# Substitutions in a minibinder against a DUF4440 protein

The target is a bacterial DUF4440 domain-containing protein. Its site spans a sheet of mixed hydrophobic and charged residues and the neighbouring helices.

Target sequence: MDLAQKSDAEILAVATPIMDNLMDASTAIDYERHTRDFTERARSVLSEESLQSICEHYQSTKGFFAKREFVAAFRRPDSVAIVWRQQFTKQPGEFVAELILVQQGGKYLVDHVMVF

Starting 93-residue minibinder: GKDARNLSAFEMSALFREIVELAHGANSKKATKEEKEAAKNKIIQILKDNGFSDESINKVKKLLDKGDFSLKFLIIIRLVFWLYNPGPLFHVI

Predicted starting complex, target first:
């Protein structure tokens, strides 16, 4: 069954552990673990140096990831975008956490991840 | 004129970051009515200057005319940008 045909609950069952890993690895500034499930496209836009710089900046200004609450999933034939409401420990307000998953070779891979 | 479809991933990421920072500033409880209006006008001008369609700009403008710089705006502006470049823009985490 393609990702686009799955329910929100089924999509979240796949996406939640992937996003947990992405955020835990980001907190630890662990490039290899953060990019573990990346597509080649996603890997091509993120260097270890860039990840280091990005993580140091958000940690100094926003703090660490706090509550993450599902908002919606948007479906394409070959991908799904999952959107959460995200909070941080230091900077107040709501942020958007976004994950785009694709299915390649029977695996679910991260084609894009961003908090804004 | 300029066409948003021809922007590089780097250029799209820079424009997106600028719009997001304006929205977070305007969504602050300390932001005045004048500051919110200035942020709205700047966001719209950025979209115009970079060749986004009138349709996309009008969708954004309808939200900003209501004073909405919050989560809903952030999601809509991300979807507008995704229309022009569905691949990865840049990495924030």
């Amino acid at each position: 069954m393609d990702l686009a045909q799955k329910s929100d609950a089924e999509i979240l069952a796949v996406a939640t552990p992937i996003m947990d890993n992405l955020m835990d690895a980001s907190t630890a500034i662990d490039y290899e673990r953060h990019t573990r499930d990346f597509t080649e496209r996603a890997r091509s836009v993120l260097s270890e140096e860039s990840l280091q710089s990005i993580c140091e900046h958000y940690q100094s200004t926003k703090g660490f990831f706090a509550k993450r609450e599902f908002v919606a999933a948007f479906r394409r034939p070959d991908s799904v975008a999952i959107v959460w409401r995200q909070q941080f420990t230091k900077q107040p307000g709501e942020f958007v956490a976004e994950l785009i998953l694709v299915q390649q070779g029977g695996k679910y891979l991260v084609d894009h991840v961003m908090v804004f | 004129g300029k066409d948003a479809r021809n922007l590089s991933a780097f250029e799209m990421s820079a424009l997106f970051r600028e719009i997001v920072e304006l929205a977070h500033g305007a969504n602050s409880k300390k932001a005045t009515k004048e500051e919110k209006e200035a942020a709205k006008n700047k966001i719209i001008q950025i979209l115009k200057d970079n060749g986004f369609s009138d349709e996309s700009i009008n969708k954004v403008k309808k939200l900003l005319d209501k004073g909405d710089f919050s989560l809903k705006f952030l999601i809509i502006i991300r979807l507008v940008f995704w229309l022009y470049n569905p691949g990865p823009l840049f990495h924030v985490i």

All structures and binding effects here are computed, not measured. Each round alters the template, the best design so far.

## Round 1: Arg78 to Val, His91 to Phe, Val92 to Ile

Arg78, in the binder's fourth helix, forms a salt bridge with target Glu98. In the binder's tail, His91 hydrogen-bonds to target His34, and Val92 touches target Met114. Should we expect these substitutions to boost binding?

Prediction: No, expect a steep decline. No reliable pose emerges, and the template stays. Removing polar contacts from both helix and tail may be responsible.

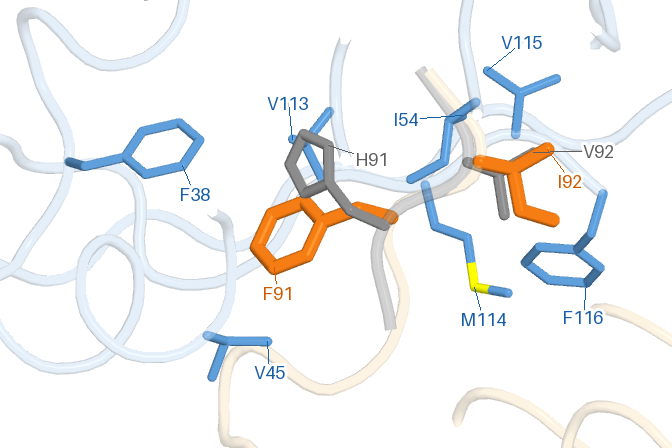
His91 to Phe and Val92 to Ile near target Val113 and Met114, with old side chains gray, new ones orange and target residues blue. The close-ups each come from a single predicted structure, whose polar contacts are dashed; the text counts only contacts that most of the models share.

## Round 2: Leu71 to Phe, Leu74 to Ala, Ile93 to Val

The binder's Leu71 and Leu74, in helix 4, share target Val96, while its terminal Ile93 reaches target Phe65 and Val115. Is it true that predicted binding would be unaffected?

Prediction: No, binding would drop. The variant cannot be placed with confidence and is discarded. Ala and Val probably cover less hydrophobic surface than their predecessors.

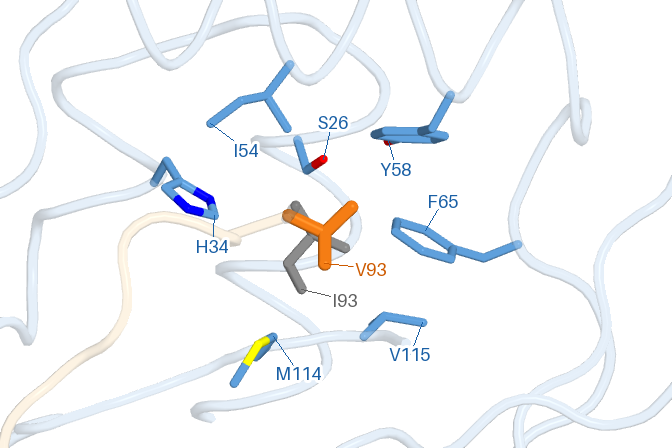
Ile93 to Val near target Phe65 and Val115.

## Round 3: Leu71 to Gln, Ile75 to Val, Leu79 to Lys

Along binder helix 4, Leu71 meets target Arg85 and Val96, Ile75 meets target Val83 and Val96, and Leu79 has no lasting partner. Does this variant retain less predicted affinity than the template?

Prediction: Yes, it retains far less. Its position is uncertain, and the template stands. Polar Gln and charged Lys may suit this hydrophobic stretch poorly.

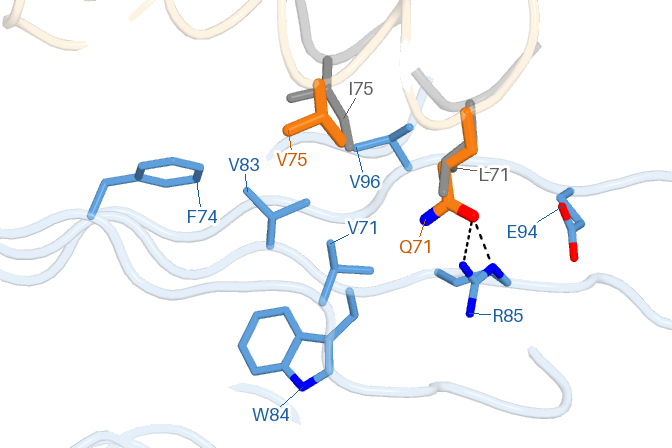
Leu71 to Gln and Ile75 to Val near target Val83, Arg85 and Val96.

## Round 4: His24 to Glu, Arg78 to Val, Pro88 to Arg

His24, in binder helix 1, rests against target Phe95. The binder's Arg78 pairs with target Glu98, and its tail residue Pro88 touches target Arg41 and Val45. Do these substitutions leave modelled binding unchanged?

Prediction: No, binding goes down sharply. The variant lacks a dependable pose and is dropped. Repulsion between the new Arg88 and target Arg41 could contribute, as could the short reach of Val78.

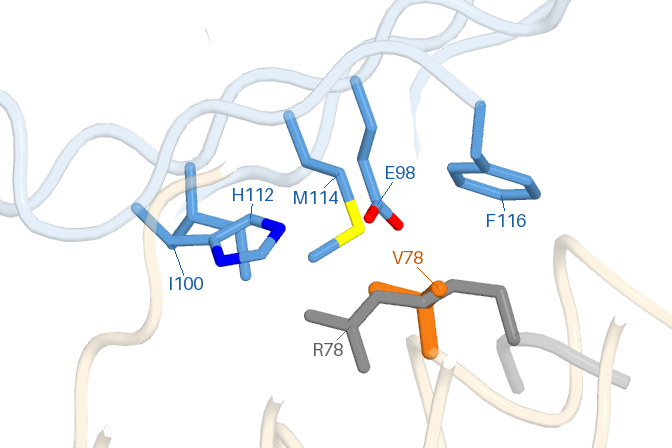
Arg78 to Val near target Glu98 and Phe116.

## Round 5: Val20 to Tyr, Leu71 to Lys, Arg78 to Gln

Binder residues Val20, in helix 1, and Arg78 both contact target Phe116, while Leu71 lies against target Arg85. Does this set give better predicted affinity than the template has?

Prediction: No, much poorer affinity. No clear arrangement appears, and the template remains. Tyr may be too bulky, and Lys would bring like charge toward target Arg85.

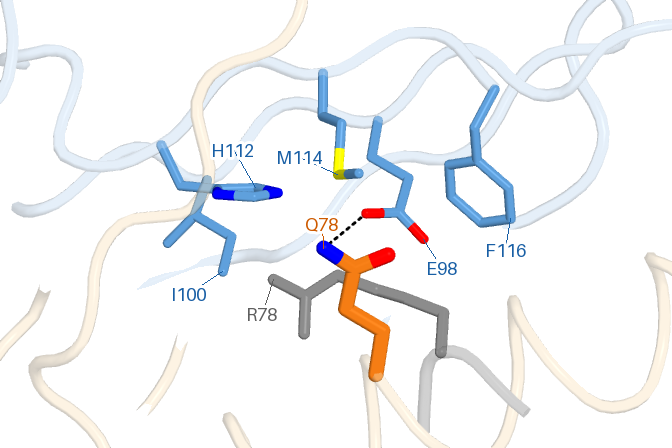
Arg78 to Gln near target Glu98 and His112.

## Round 6: Leu71 to Ile, Leu83 to Gln, His91 to Tyr

In binder helix 4, Leu71 touches target Arg85 and Val96, and Leu83 has no regular partner. Binder His91 hydrogen-bonds to the target's His34 and Val113 backbone. Should we expect a boost in binding?

Prediction: Yes, a boost is likely. All three substitutions enter the template. Ile71 keeps the same partners, and Gln83 gains none. Tyr91 lies against target Ile54, Val113 and Met114, while binder Ile93 trades target Met23, Phe65 and Val113 for Tyr58. The larger ring may seat the tail better between helix and sheet, although its effect is not isolated.

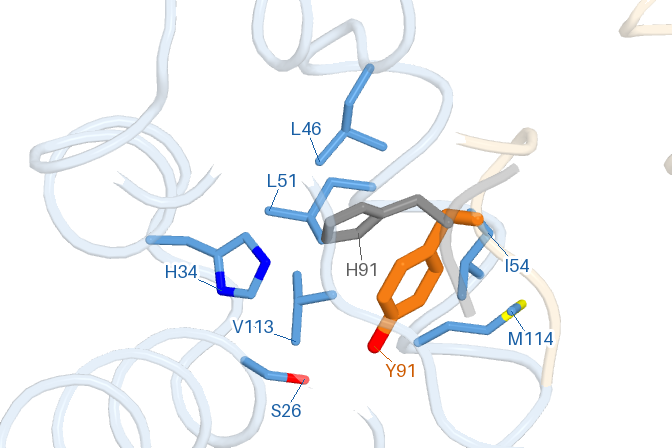
His91 to Tyr near target His34, Ile54 and Val113.

## Round 7: Phe16 to Val, Ile93 to Tyr

Phe16, in binder helix 1, covers target Met114 and Phe116. Binder Ile93 sits among target Ile54, Tyr58, Lys62 and Val115. Is it true that computed binding would be unaffected?

Prediction: No, binding would fall greatly. The pose is unresolved, and neither substitution is kept. Val may leave a gap over the sheet, while Tyr may crowd the tail's tip.

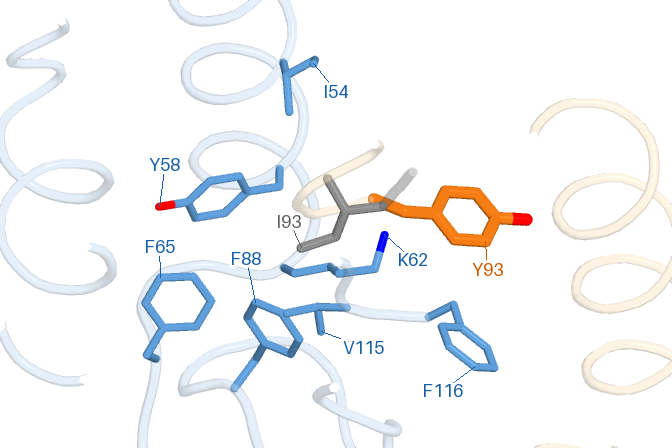
Ile93 to Tyr near target Ile54, Tyr58 and Val115.

## Round 8: Arg78 to His, Gln83 to Leu, Phe90 to Val

Binder Arg78 spans target Glu98, Met114 and Phe116. The binder's Gln83 makes no persistent contact, and its tail residue Phe90 grazes target Met114. Does this variant retain less predicted affinity than the template?

Prediction: Yes, much less. It finds no convincing placement and is set aside. His may lack the length and flexibility to reach across the sheet.

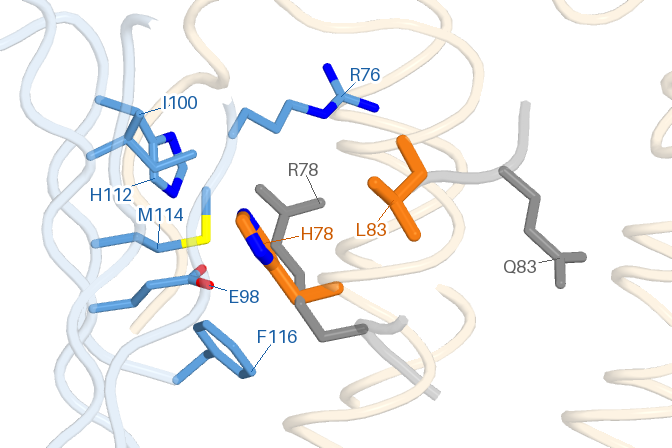
Arg78 to His and Gln83 to Leu near target Arg76 and Glu98.

## Round 9: Ile71 to Tyr, Pro88 to Arg

Binder Ile71 contacts target Arg85 and Val96, and binder Pro88 leans on target Arg41. Does this pair leave modelled binding unchanged?

Prediction: No, binding goes down, so the template stays. Tyr71 hydrogen-bonds to target Arg85 and touches Glu94 but leaves Val96. Arg88 only brushes target Arg41, and binder Trp82 loses target Ala81. The new hydrogen bond apparently cannot repay the lost packing.

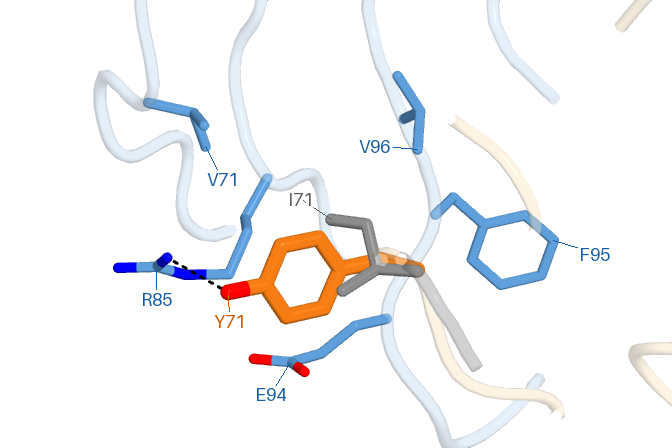
Ile71 to Tyr near target Arg85, Glu94 and Val96.

## Round 10: Phe16 to Tyr, Ile71 to Thr, Leu79 to Tyr

The binder's Phe16 meets target Met114 and Phe116, its Ile71 meets target Arg85 and Val96, and its Leu79 lacks a consistent partner. Does this set give better predicted affinity than the template has?

Prediction: No, far poorer affinity. The complex is poorly defined, and nothing carries forward. Each substitution adds a hydroxyl, which may be costly to bury.

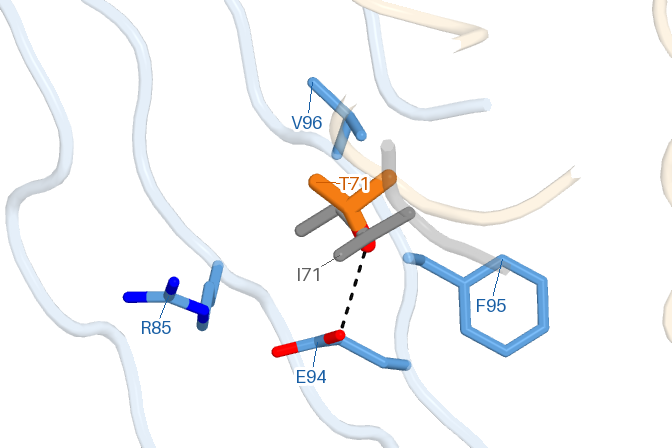
Ile71 to Thr near target Arg85 and Val96.

## Round 11: His24 to Arg, Ile46 to Leu, Leu74 to Pro

Binder His24 touches target Phe95, and binder Leu74 bridges target Val96 and Phe116. Ile46, in binder helix 2, has no stable target contact. Should we expect a boost in binding?

Prediction: No, expect a large decline. No trustworthy pose results, and the template holds. Proline lacks a backbone hydrogen-bond donor and plausibly distorts helix 4.

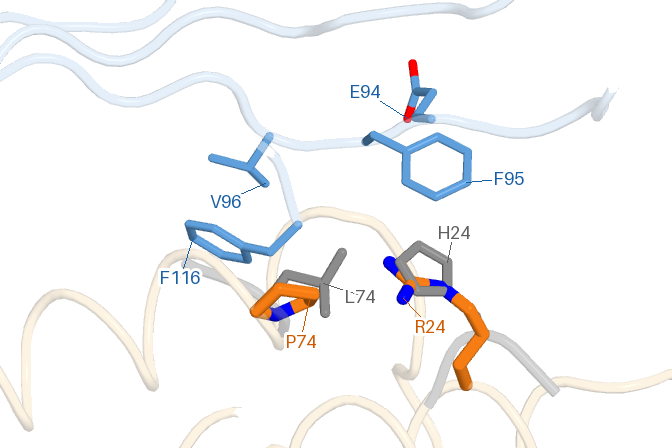
His24 to Arg and Leu74 to Pro near target Phe95 and Val96.

## Round 12: Thr32 to Ser, Asn58 to Asp, Val92 to Ile

The binder's Thr32, in a loop, and Asn58, in helix 3, have no regular target partners. Its Val92 touches target Met114. Is it true that predicted binding would be unaffected?

Prediction: No, binding would rise. This variant becomes the template. Ile92 makes a backbone-to-backbone hydrogen bond with target Val115, and binder Trp82 gains target Phe74. Ile favors extended backbones and may help align the tail with the target strand, though the other substitutions could contribute. In round 1, its companions may have masked any benefit.

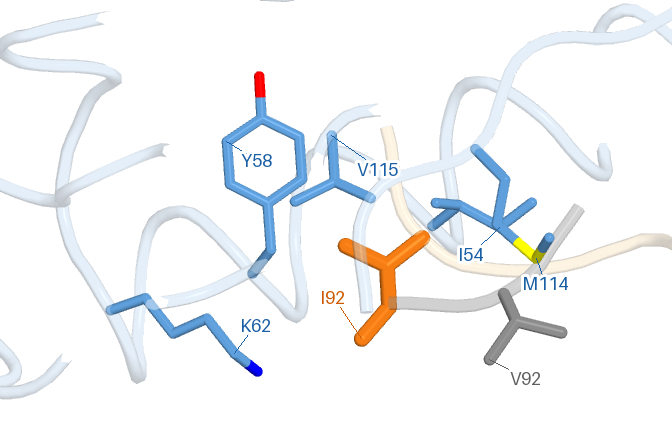
Val92 to Ile near target Met114 and Val115.

## Round 13: Leu74 to Glu, Gly87 to Glu, Leu89 to Arg

Binder Leu74 covers target Val96 and Phe116. In the tail, Gly87 skims target Arg41 and Leu89 rests on target His112. Does this variant retain less predicted affinity than the template?

Prediction: Yes, it retains far less. Its placement is doubtful, and it is discarded. Burying Glu74 against hydrophobic side chains is a likely penalty.

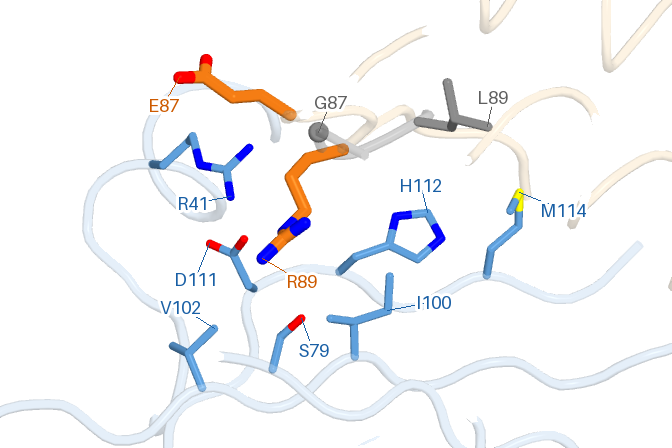
Leu89 to Arg and Gly87 to Glu, overlaid on the template's pose, near target Arg41 and His112.

## Round 14: Ile71 to Val, Ile92 to Leu

Binder Ile71 touches target Arg85, Glu94 and Val96, and binder Ile92 bonds to the backbone of target Val115. Does this pair leave computed binding unchanged?

Prediction: No, binding goes down steeply, and the template stands. Val71 loses target Arg85, while Leu92 keeps the backbone bond and touches target Met114. These modest differences do not explain so large a fall.

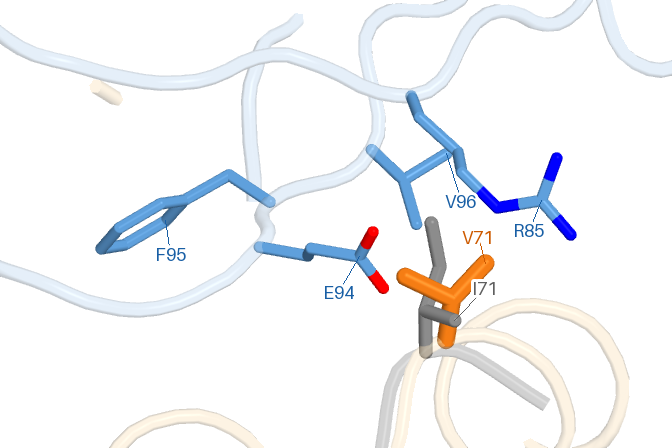
Ile71 to Val near target Arg85, Glu94 and Val96.

## Round 15: Phe16 to Ile, His24 to Met, Phe90 to Leu

The binder's Phe16 lies over target Met114 and Phe116, its His24 against target Phe95, and its Phe90 against target Val45. Does this set give better predicted affinity than the template has?

Prediction: No, much poorer affinity. The variant has no settled pose and is not kept. Flat rings may fit these surfaces better than aliphatic chains do.

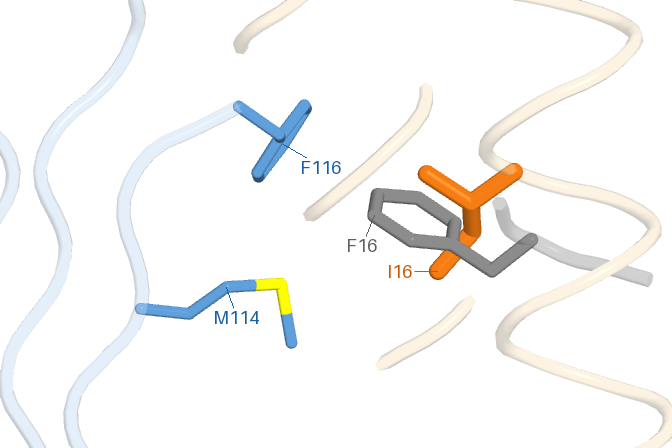
Phe16 to Ile near target Met114 and Phe116.

## Round 16: Phe16 to Met, Ile92 to Phe

Binder Phe16 contacts target Met114 and Phe116, and binder Ile92 pairs with the target backbone between them, at Val115. Should we expect a boost in binding?

Prediction: No, expect a severe decline. The template remains. Met16 keeps both partners, while Phe92 touches target Met114 but loses the backbone bond. Since Leu92 kept that bond in a variant that also fared badly, position 92 may prefer the beta-branched shape of Ile or Val. Neither round isolates this.

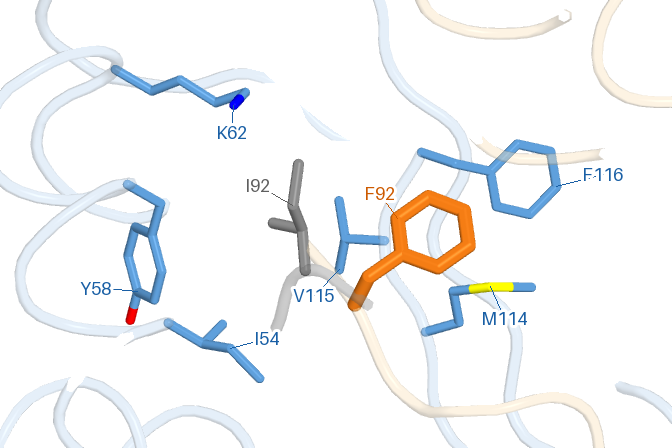
Ile92 to Phe near target Met114 and Val115.

## Round 17: Ile76 to Leu, Arg78 to Met

In binder helix 4, Ile76 has no lasting target contact, while Arg78 touches target Met114 and Phe116 and forms a salt bridge with Glu98. Is it true that modelled binding would be unaffected?

Prediction: No, binding would rise. Both substitutions join the template. Met78 lies against target Glu98 and Phe116 without a salt bridge, and Leu76 gains no partner. Binder Ile75 picks up target Phe74, and binder Pro88 picks up target Ala42. A long, flexible, nonpolar stretch at position 78 may matter more than charge. That would fit the poor results with Val, Gln and His, although every replacement came with other substitutions.

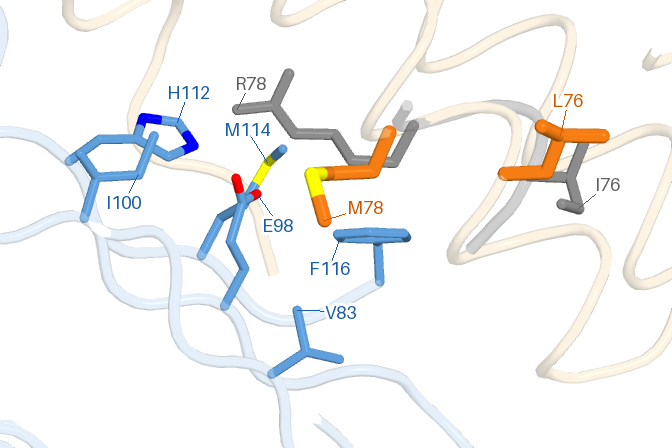
Arg78 to Met and Ile76 to Leu, shown with target Glu98 and Phe116.

## Round 18: Phe16 to Tyr, Pro86 to Leu

Binder Phe16 sits on target Met114 and Phe116, and the tail's Pro86 lightly contacts target Arg41, Arg76 and Asp111. Does this variant retain less predicted affinity than the template?

Prediction: Yes, far less, so the template stays. Tyr16 hydrogen-bonds to target Glu98 and leaves Phe116, while the Leu86 backbone bonds to target Arg41. The binder shifts, and its Ile71, Met78 and Ile93 lose target Arg85, Phe116 and Tyr58, respectively. Despite new contacts elsewhere, satisfying the hydroxyl may pull the binder out of register.

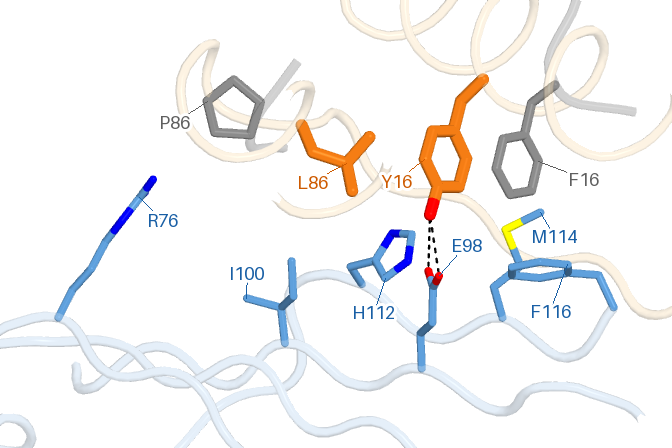
Phe16 to Tyr and Pro86 to Leu near target Glu98, His112 and Phe116.

## The resulting design

The round 17 design is the best overall, with a confidently modelled interface and far better predicted binding than the start. It combines the substitutions of rounds 6, 12 and 17.

Final sequence: GKDARNLSAFEMSALFREIVELAHGANSKKASKEEKEAAKNKIIQILKDNGFSDESIDKVKKLLDKGDFSIKFLILIMLVFWQYNPGPLFYII

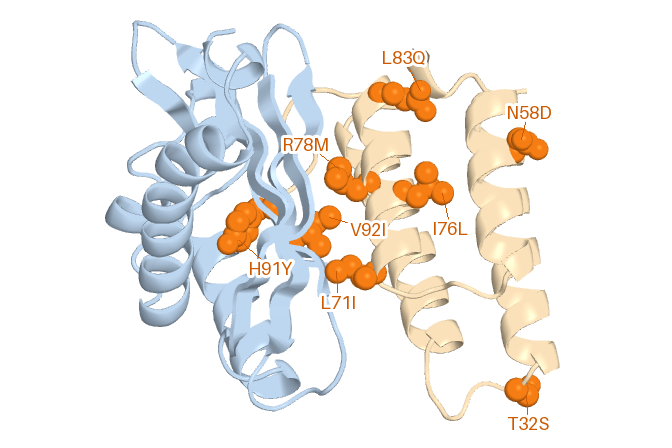
The final complex, with the target pale blue, the binder pale orange and side chains that differ from the start as orange spheres.

## What this target wants

The predictions favor hydrophobic coverage of the target's sheet around Val96, Met114 and Phe116. Binder helix 1 supplies Phe16 and Val20, with the His24 ring against target Phe95. Helix 4 supplies aliphatic Ile71, Leu74, Ile75 and Leu79, long, flexible Met78 and aromatic Trp82.

In the binder's tail, they favor Pro88 against a target helix, Tyr91 hydrogen-bonding to target His34, beta-branched Ile92 pairing with the backbone of target Val115, and Ile93 beside target Ile54 and Tyr58.

They disfavor replacing the binder's Phe16, shrinking its hydrophobic contacts or making them polar, putting proline at position 74, and placing Arg near target Arg41. Added hydrogen bonds do not appear to offset lost packing. Because substitutions always come in groups here, each single-position preference remains an inference.